Q: An isoleucine on a helix of the target, 5-carboxymethyl-2-hydroxymuconate isomerase from Salinivibrio, lies against both chains of an antibody Fv.

The target: MPHLVMEYTDALAERVNIDQLVDDLHRAAIATGSFDPEALKSRAVPCGVWRVGAQADRSEFVHVEFRLLAGRSAQQKEAISDALTAPLREHAGHVSSLTVEVRDMDTNSYRKWVGDKQAM

The starting Fv: VH: EVQLVESGAEVKKPGSSVKVSCMASGGSIRLNVYSWVRQAPGQGLEWMGGIFENYRIINYAQKFQGRVTITADASTSTVYMELSSLRSEDTAVYYCARLEFYEDDGIYKHFMGVWGQGTTVTVSS VL: QSALTQPASLSGSPGQSITISCSGSSSIFGDYSYLSWYQQHPGKAPKLIIYDASKRASGVSDRLSGSKSGTTASLTISGLQAEDEADYYCSSTRSLLSTVFGGGTKLTVL

Co-folded model of the target and the binder:
Amino acid sequence: MPHLVMEYTDALAERVNIDQLVDDLHRAAIATGSFDPEALKSRAVPCGVWRVGAQADRSEFVHVEFRLLAGRSAQQKEAISDALTAPLREHAGHVSSLTVEVRDMDTNSYRKWVGDKQAM
Amino acid sequence: EVQLVESGAEVKKPGSSVKVSCMASGGSIRLNVYSWVRQAPGQGLEWMGGIFENYRIINYAQKFQGRVTITADASTSTVYMELSSLRSEDTAVYYCARLEFYEDDGIYKHFMGVWGQGTTVTVSS
Amino acid sequence: QSALTQPASLSGSPGQSITISCSGSSSIFGDYSYLSWYQQHPGKAPKLIIYDASKRASGVSDRLSGSKSGTTASLTISGLQAEDEADYYCSSTRSLLSTVFGGGTKLTVL
Repeated sequence: MPHLVMEYTDALAERVNIDQLVDDLHRAAIATGSFDPEALKSRAVPCGVWRVGAQADRSEFVHVEFRLLAGRSAQQKEAISDALTAPLREHAGHVSSLTVEVRDMDTNSYRKWVGDKQAM
Repeated sequence: EVQLVESGAEVKKPGSSVKVSCMASGGSIRLNVYSWVRQAPGQGLEWMGGIFENYRIINYAQKFQGRVTITADASTSTVYMELSSLRSEDTAVYYCARLEFYEDDGIYKHFMGVWGQGTTVTVSS
Repeated sequence: QSALTQPASLSGSPGQSITISCSGSSSIFGDYSYLSWYQQHPGKAPKLIIYDASKRASGVSDRLSGSKSGTTASLTISGLQAEDEADYYCSSTRSLLSTVFGGGTKLTVL
């Protein structure tokens, strides 16, 4: 049920291995031990059109949103944020804006279907 | 049901290395966390490090950083701990343990539910 | 040095109740903690007896109970028996690959 979404200005891919960064984020989140590691889904979403403040130049950003069902304490969510910040700074420390947010998903409206290992 | 079977006792010289194995019966090691814990004679338990093979996550206690290497071979369901530059203080029983998890209201919690029998390593000067 | 503090030894007579304490900083316990207790008889591997601070592992006598309040955890053994003579360790895990053990308590049944 946790979802990790990294949105990034697509110019980032010229200097950063996006695959490796997503993998490092995925592993950092799992290492916190705050959720079932098999339930985590991680992805990166390139932004081809973006604006940063009132700047004329094309400043870059990376934003990671980590979503999980409600029930964790503030300290647990801060630990997740801290864990995700490390690989962001390591890979993309040149970027002017690196942000992480941990969000609770609405438990009452969340639905999950687990398919069988169908005849593939 | 899962059992952890460790390799036999070893006698080593100072300055050498030792590699202890831990074979898991009844399942793959890929999807579980395995830890190494040692106990010197008359002393308490000391966590050395652990591995989560499926996700390539490895961490070592600061005290052993640079001397310990933990690896896994999923094809043989075996986890290894290698300790180099042995000293007399490394004389201990070395345990492997598997973390089990417990979920309570979406909160994922861990404990060492399965332990190997221990491997005695003696470093004689 | 251990970040979790336990008394080094305790003793009790058969039938008595004893409590083993385990205390740590708020950074170890905080408002969440994956606290467990392990029992170790001489020459044997540690055995999990209590998980999640107060839940008994399968096959563990109801004479053993655990609790946690703030930065202190307690293991209570009532109706002491000779088989309870062992070493007892508390442990806290805040991440999958970061575990801390207490220094251990040697329990003697006289």

What kind of evidence describes this pair?

A: Every structure and binding outcome here is computed, not measured. Numbering runs sequentially along each chain, making that isoleucine the target's Ile30.

Q: The first step swaps light-chain D31P and Y32F in CDR-L1. Asp31 hydrogen-bonds to target Ser73, and Tyr32 rests against target Gln75 and Gln76. Tighter, looser or the same?

A: Predicted the same, so the starting design remains the current lead. Both replacements pack around target Gln76 and Ala79, perhaps offsetting the lost hydrogen bond.

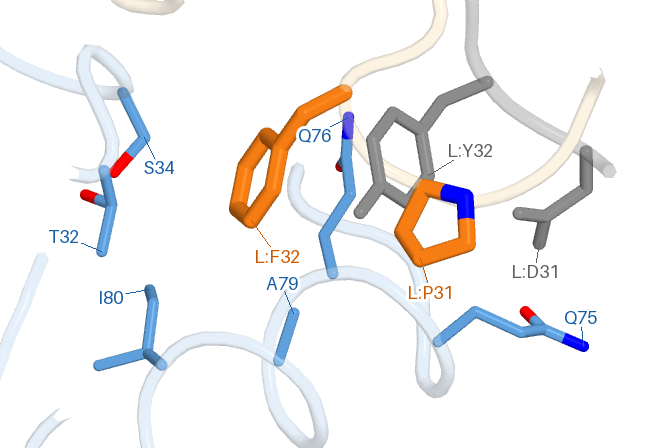
Light-chain D31P and Y32F near target Gln75, Gln76 and Ala79, with the old binder overlaid on the new pose: old side chains gray, new orange, target blue. Throughout, dashed lines are the polar contacts of just the one model drawn; the text follows the consensus of the predictions, so the two can differ.

Q: Heavy-chain Y108R changes a CDR-H3 tyrosine lying on target Phe35 and Asp36, and light-chain S95T a serine touching target Thr32. Which binds more tightly, variant or current lead?

A: The variant, by prediction, and both swaps carry forward. Arg108 forms a salt bridge with target Asp36 and a backbone hydrogen bond with Ser34, while Thr95 keeps the old contact. Charge pairing plausibly helps, though the swaps come together.

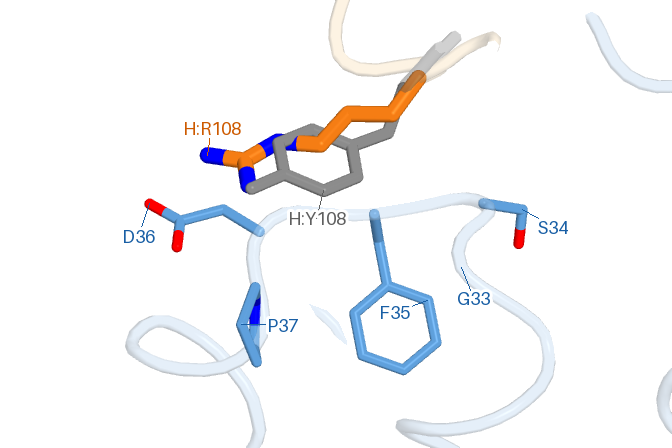
Heavy-chain Y108R beside target Ser34, Phe35 and Asp36.

Q: Next come light-chain Y32S and L96I. Tyr32 touches the target's glutamines; Leu96 covers target Ala31 and Gly33, bonding backbone to backbone with Ala31. Any benefit?

A: No predicted benefit or harm, so neither stays. Ile96 preserves the contacts. Ser32 only grazes target Gln75, but new CDR-L1 backbone bonds to that glutamine may compensate.

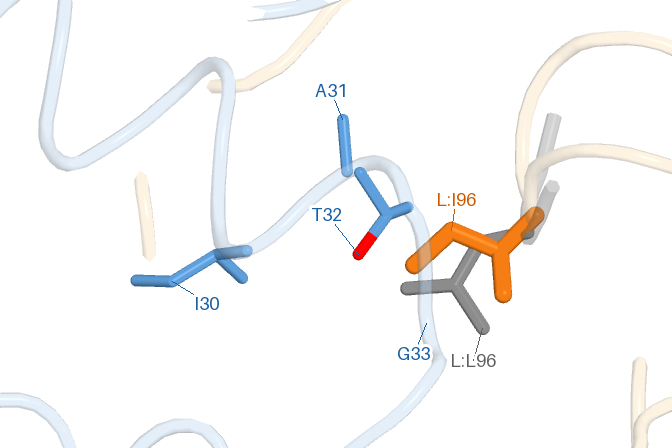
Light-chain L96I against target Ala31 and Gly33.

Q: What is the verdict on heavy-chain H110Y with light-chain D31N, Y32H and L96W? His110 hydrogen-bonds to target Gly33's backbone, Asp31 now just brushes the target, and Tyr32 and Leu96 sit as before.

A: Far looser in the prediction, with no reliable pose. Larger rings may crowd the target around Gly33, but no swap is isolated.

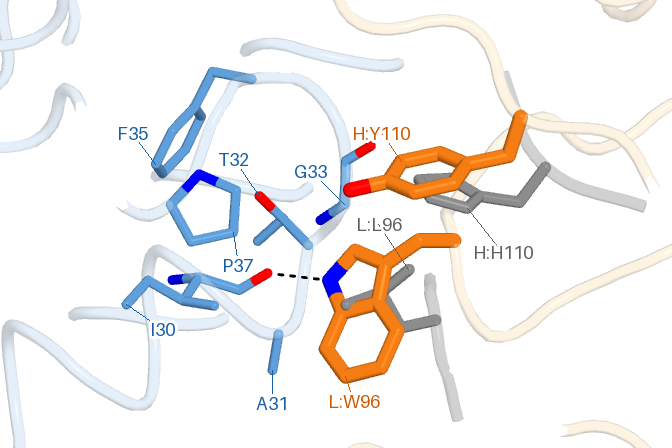
Light-chain L96W and heavy-chain H110Y near target Ala31 and Gly33.

Q: Heavy-chain R108L and H110S replace the partners of target Asp36 and Gly33. How does this variant compare?

A: The current lead is predicted far tighter, and the variant's placement is uncertain. Leucine cannot form the salt bridge, and serine may be too short to reach the glycine.

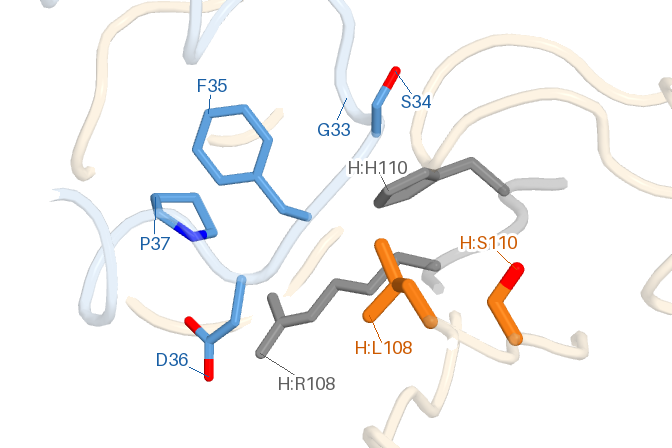
Heavy-chain R108L and H110S by target Gly33 and Asp36.

Q: Does anything come of heavy-chain S28N, at a position without steady contact, plus R108Y at the salt bridge?

A: A predicted liability, with no dependable pose. Losing the charge opposite target Asp36 is the likelier cause.

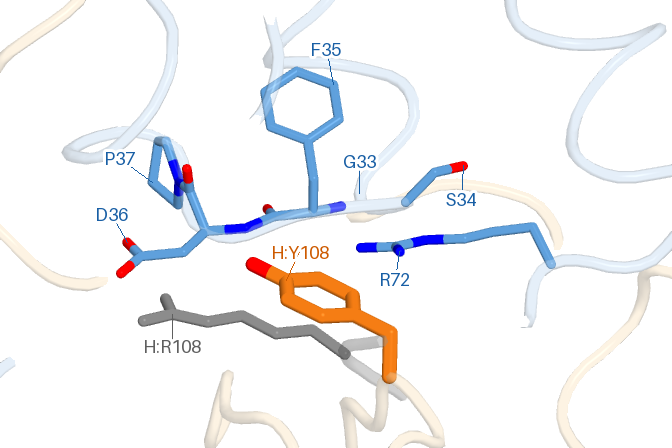
Heavy-chain R108Y near target Phe35 and Asp36.

Q: Heavy-chain Ile57 in CDR-H2 lies on target Arg27, Ile30 and Ala31, and light-chain Tyr32 on the glutamines. Your call on I57L with Y32H?

A: Predicted tighter, making this the current lead. Leu57 keeps those helix contacts, His32 touches target Gln75, and heavy-chain Arg56 gains a salt bridge to target Asp23. A subtly different fit on the helix may allow that pairing.

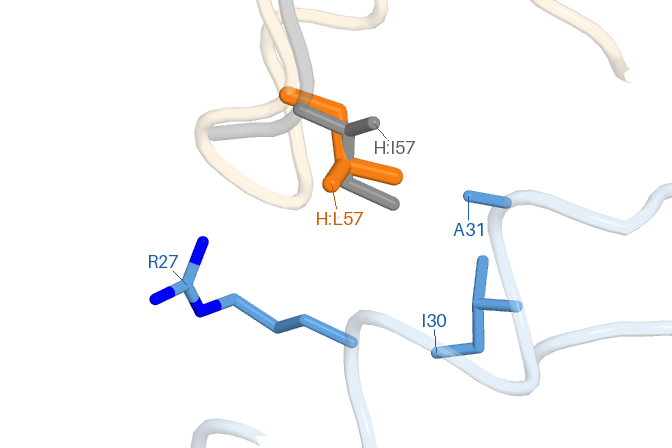
Heavy-chain I57L against target Arg27, Ile30 and Ala31.

Q: Heavy-chain Tyr55 covers target Ile30 and Pro37 and hydrogen-bonds to Glu38. Y55I comes with heavy-chain R56K and L57W, also facing the helix, and light-chain L96M over target Ala31. Variant or current lead?

A: The current lead, by a wide computed margin. The variant finds no convincing pose, possibly because so much helix packing changes at once.

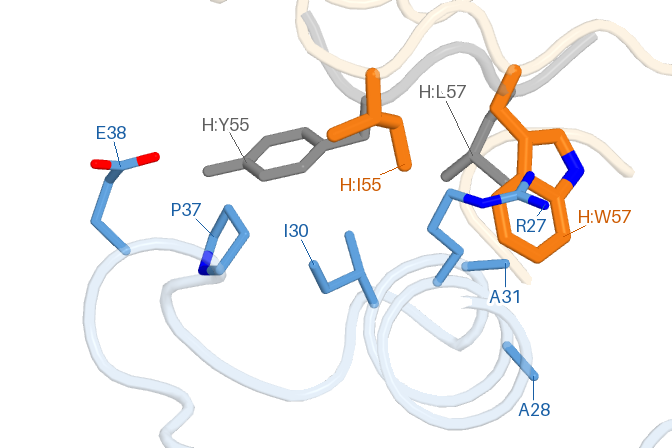
Heavy-chain Y55I and L57W overlaid on the earlier pose, near target Arg27, Ile30 and Pro37.

Q: Heavy-chain Y55W and R108Y alter the partners of target Pro37 and Asp36, while light-chain R94K and T95D change residues skimming target Thr32. Is there a gain?

A: None; a large loss is predicted, and the pose is unresolved. Removing the salt bridge may again contribute.

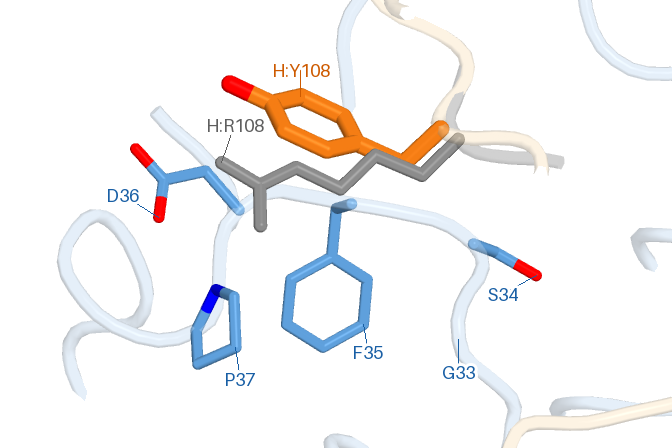
Heavy-chain R108Y beside target Ser34 and Asp36.

Q: Heavy-chain L57G and H110Y change the leucine on the helix and the histidine at target Gly33. Which way does binding move?

A: Much looser, as modelled, without a trustworthy pose. Glycine offers no side chain for packing, and tyrosine may be too bulky.

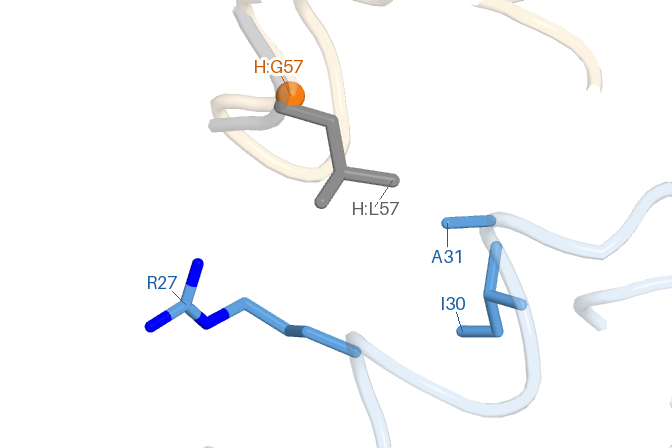
Heavy-chain L57G overlaid on the earlier pose, by target Arg27, Ile30 and Ala31.

Q: Heavy-chain Y55I, over target Ile30 and Pro37, now joins light-chain Y34S, whose tyrosine hydrogen-bonds to target Gln76. Which design holds on better?

A: The current lead, predicted far tighter. The variant has no settled pose; losing either ring could be responsible.

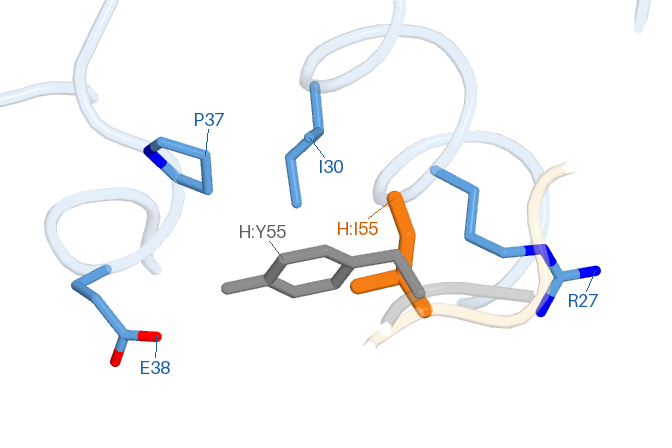
Heavy-chain Y55I near target Ile30, Pro37 and Glu38.

Q: Do heavy-chain N54L and D105G with light-chain Y34D and A57P help? Asn54 grazes target Glu38, Tyr34 bonds to target Gln76, and the others lack steady contacts.

A: Yes, a predicted benefit, and all four carry forward. Leu54 still only grazes the target and Asp34 gives up the hydrogen bond, so contacts don't explain the gain. Light-chain Tyr34 appears dispensable, pointing suspicion at Y55I in the previous step.

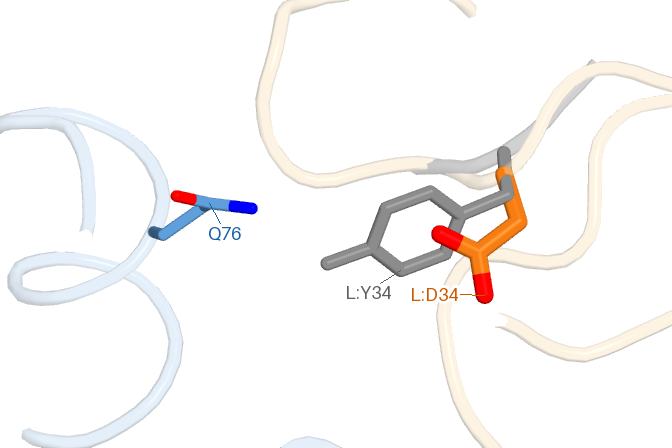
Light-chain Y34D near target Gln76.

Q: What about heavy-chain Y55L, G106F, I107Q and R108Y? Gly106's backbone bonds to target Arg72, Ile107 touches target Gly71 and Arg72, and Tyr55 and Arg108 hold their usual places.

A: Expected to be far looser, with no credible pose. Rebuilding CDR-H3 probably disturbs its fit against both target loops, though Y55L could contribute.

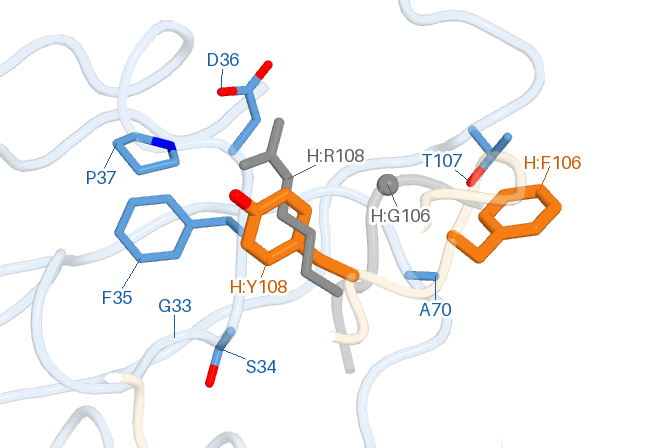
Heavy-chain G106F and R108Y near target Phe35, Asp36 and Ala70.

Q: Light-chain Asp31 now makes a backbone bond to target Gln75, and Leu96 still covers target Ala31 and Gly33. Is the D31L and L96Q variant tighter, or the current lead?

A: The current lead, with a large predicted advantage. Leu31 loses steady contact, and Gln96 bonds to the backbone of target Ile30 and Thr32 instead. Heavy-chain Phe52 leaves target Pro37 and light-chain His32 loses packing, suggesting a shift that the new polar contacts cannot repay.

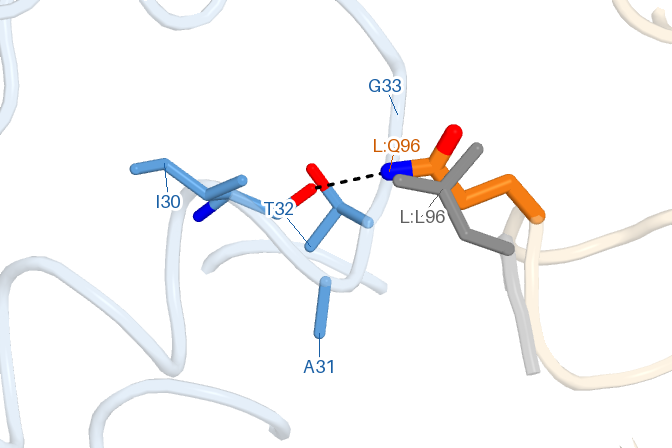
Light-chain L96Q by target Ile30, Thr32 and Gly33.

Q: Any benefit from heavy-chain H110N, at the bond to target Gly33, with light-chain S33V, which has no steady contact?

A: Yes, by prediction, and this becomes the current lead. Asn110 keeps the bond, Val33 stays clear, and heavy-chain Arg56 adds a backbone bond to target Arg27. A compact amide may suit the glycine, though the credit cannot be divided.

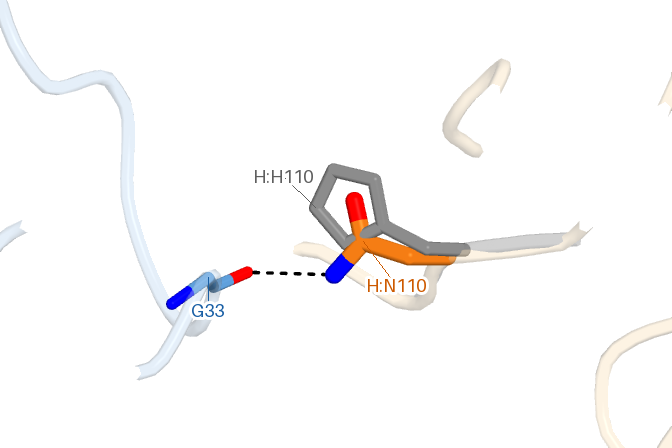
Heavy-chain H110N beside target Gly33.

Q: Neither heavy-chain Ile29 nor Glu53 steadily touches the target. The verdict on I29V and E53R?

A: Computed binding is about the same, so neither is kept. The replacements also stay off the target, which likely explains it.

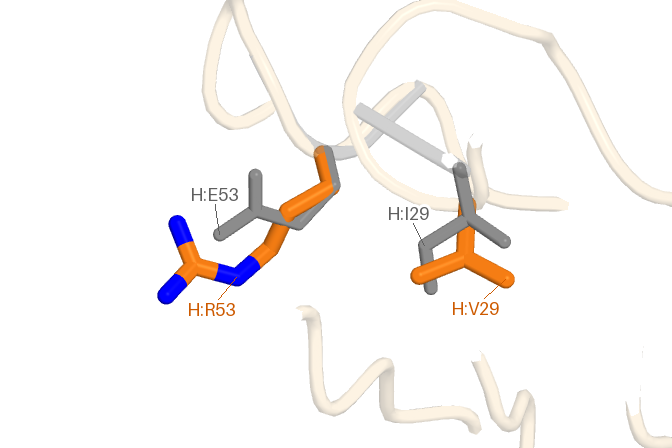
Heavy-chain I29V and E53R, with no target residue close enough to draw.

Q: Heavy-chain Tyr55 packs against target Ile30 and Pro37; Arg56 pairs with target Asp23 but sits near the like-charged Arg27. How do Y55S and R56Q compare with the current lead?

A: The current lead is predicted tighter. Gln56 hydrogen-bonds to target Arg27 but loses the salt bridge, and Ser55 hardly reaches the helix. Those losses seem to outweigh any relief from repulsion.

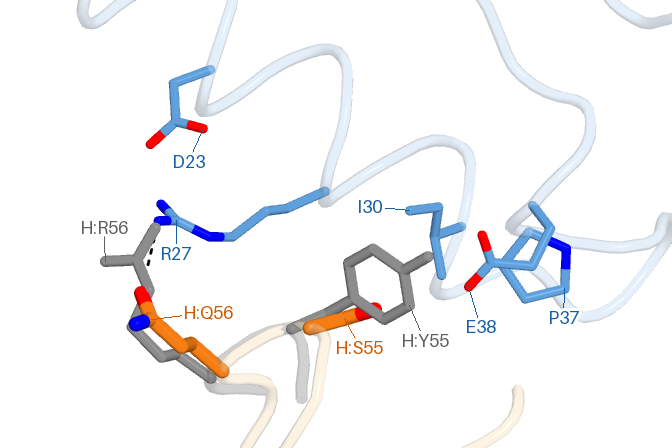
Heavy-chain Y55S and R56Q near target Asp23, Arg27 and Ile30.

Q: Which design is best overall?

A: The current lead, predicted to bind far better than the start, with a confidently modelled interface. It carries heavy-chain N54L, I57L, D105G, Y108R and H110N, and light-chain Y32H, S33V, Y34D, A57P and S95T.

Its sequence: VH: EVQLVESGAEVKKPGSSVKVSCMASGGSIRLNVYSWVRQAPGQGLEWMGGIFELYRLINYAQKFQGRVTITADASTSTVYMELSSLRSEDTAVYYCARLEFYEDGGIRKNFMGVWGQGTTVTVSS VL: QSALTQPASLSGSPGQSITISCSGSSSIFGDHVDLSWYQQHPGKAPKLIIYDASKRPSGVSDRLSGSKSGTTASLTISGLQAEDEADYYCSSTRTLLSTVFGGGTKLTVL

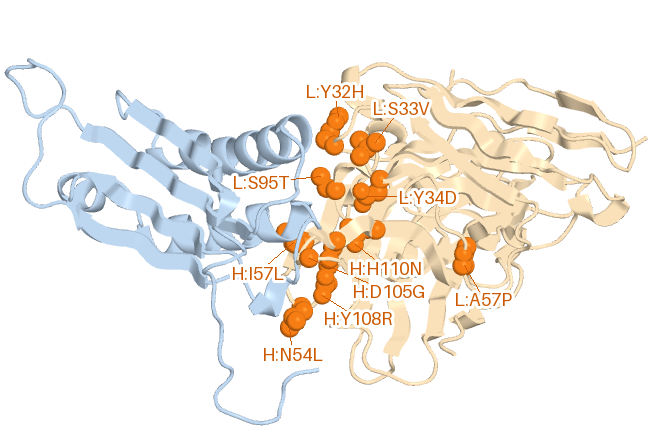
The final complex, target pale blue and binder pale orange, with side chains that differ from the start as orange spheres.

Q: What does this target want from a binder?

A: The predictions favor aromatic heavy-chain Phe52 and Tyr55 over target Ile30 and Pro37, with aliphatic heavy-chain Leu57 and light-chain Leu96 around target Ala31. They favor arginines at heavy-chain 56 and 108 opposite target Asp23 and Asp36, and a compact hydrogen-bond donor at heavy-chain 110 for target Gly33. Heavy-chain Gly106 and Ile107 meet target Arg72, while light-chain 31 and 32, near target Gln75, tolerate more variety.

They disfavor replacing heavy-chain Tyr55 or Arg108, putting tyrosine at heavy-chain 110, and making light-chain 96 much larger or polar, though each warning rests on swaps made in combination.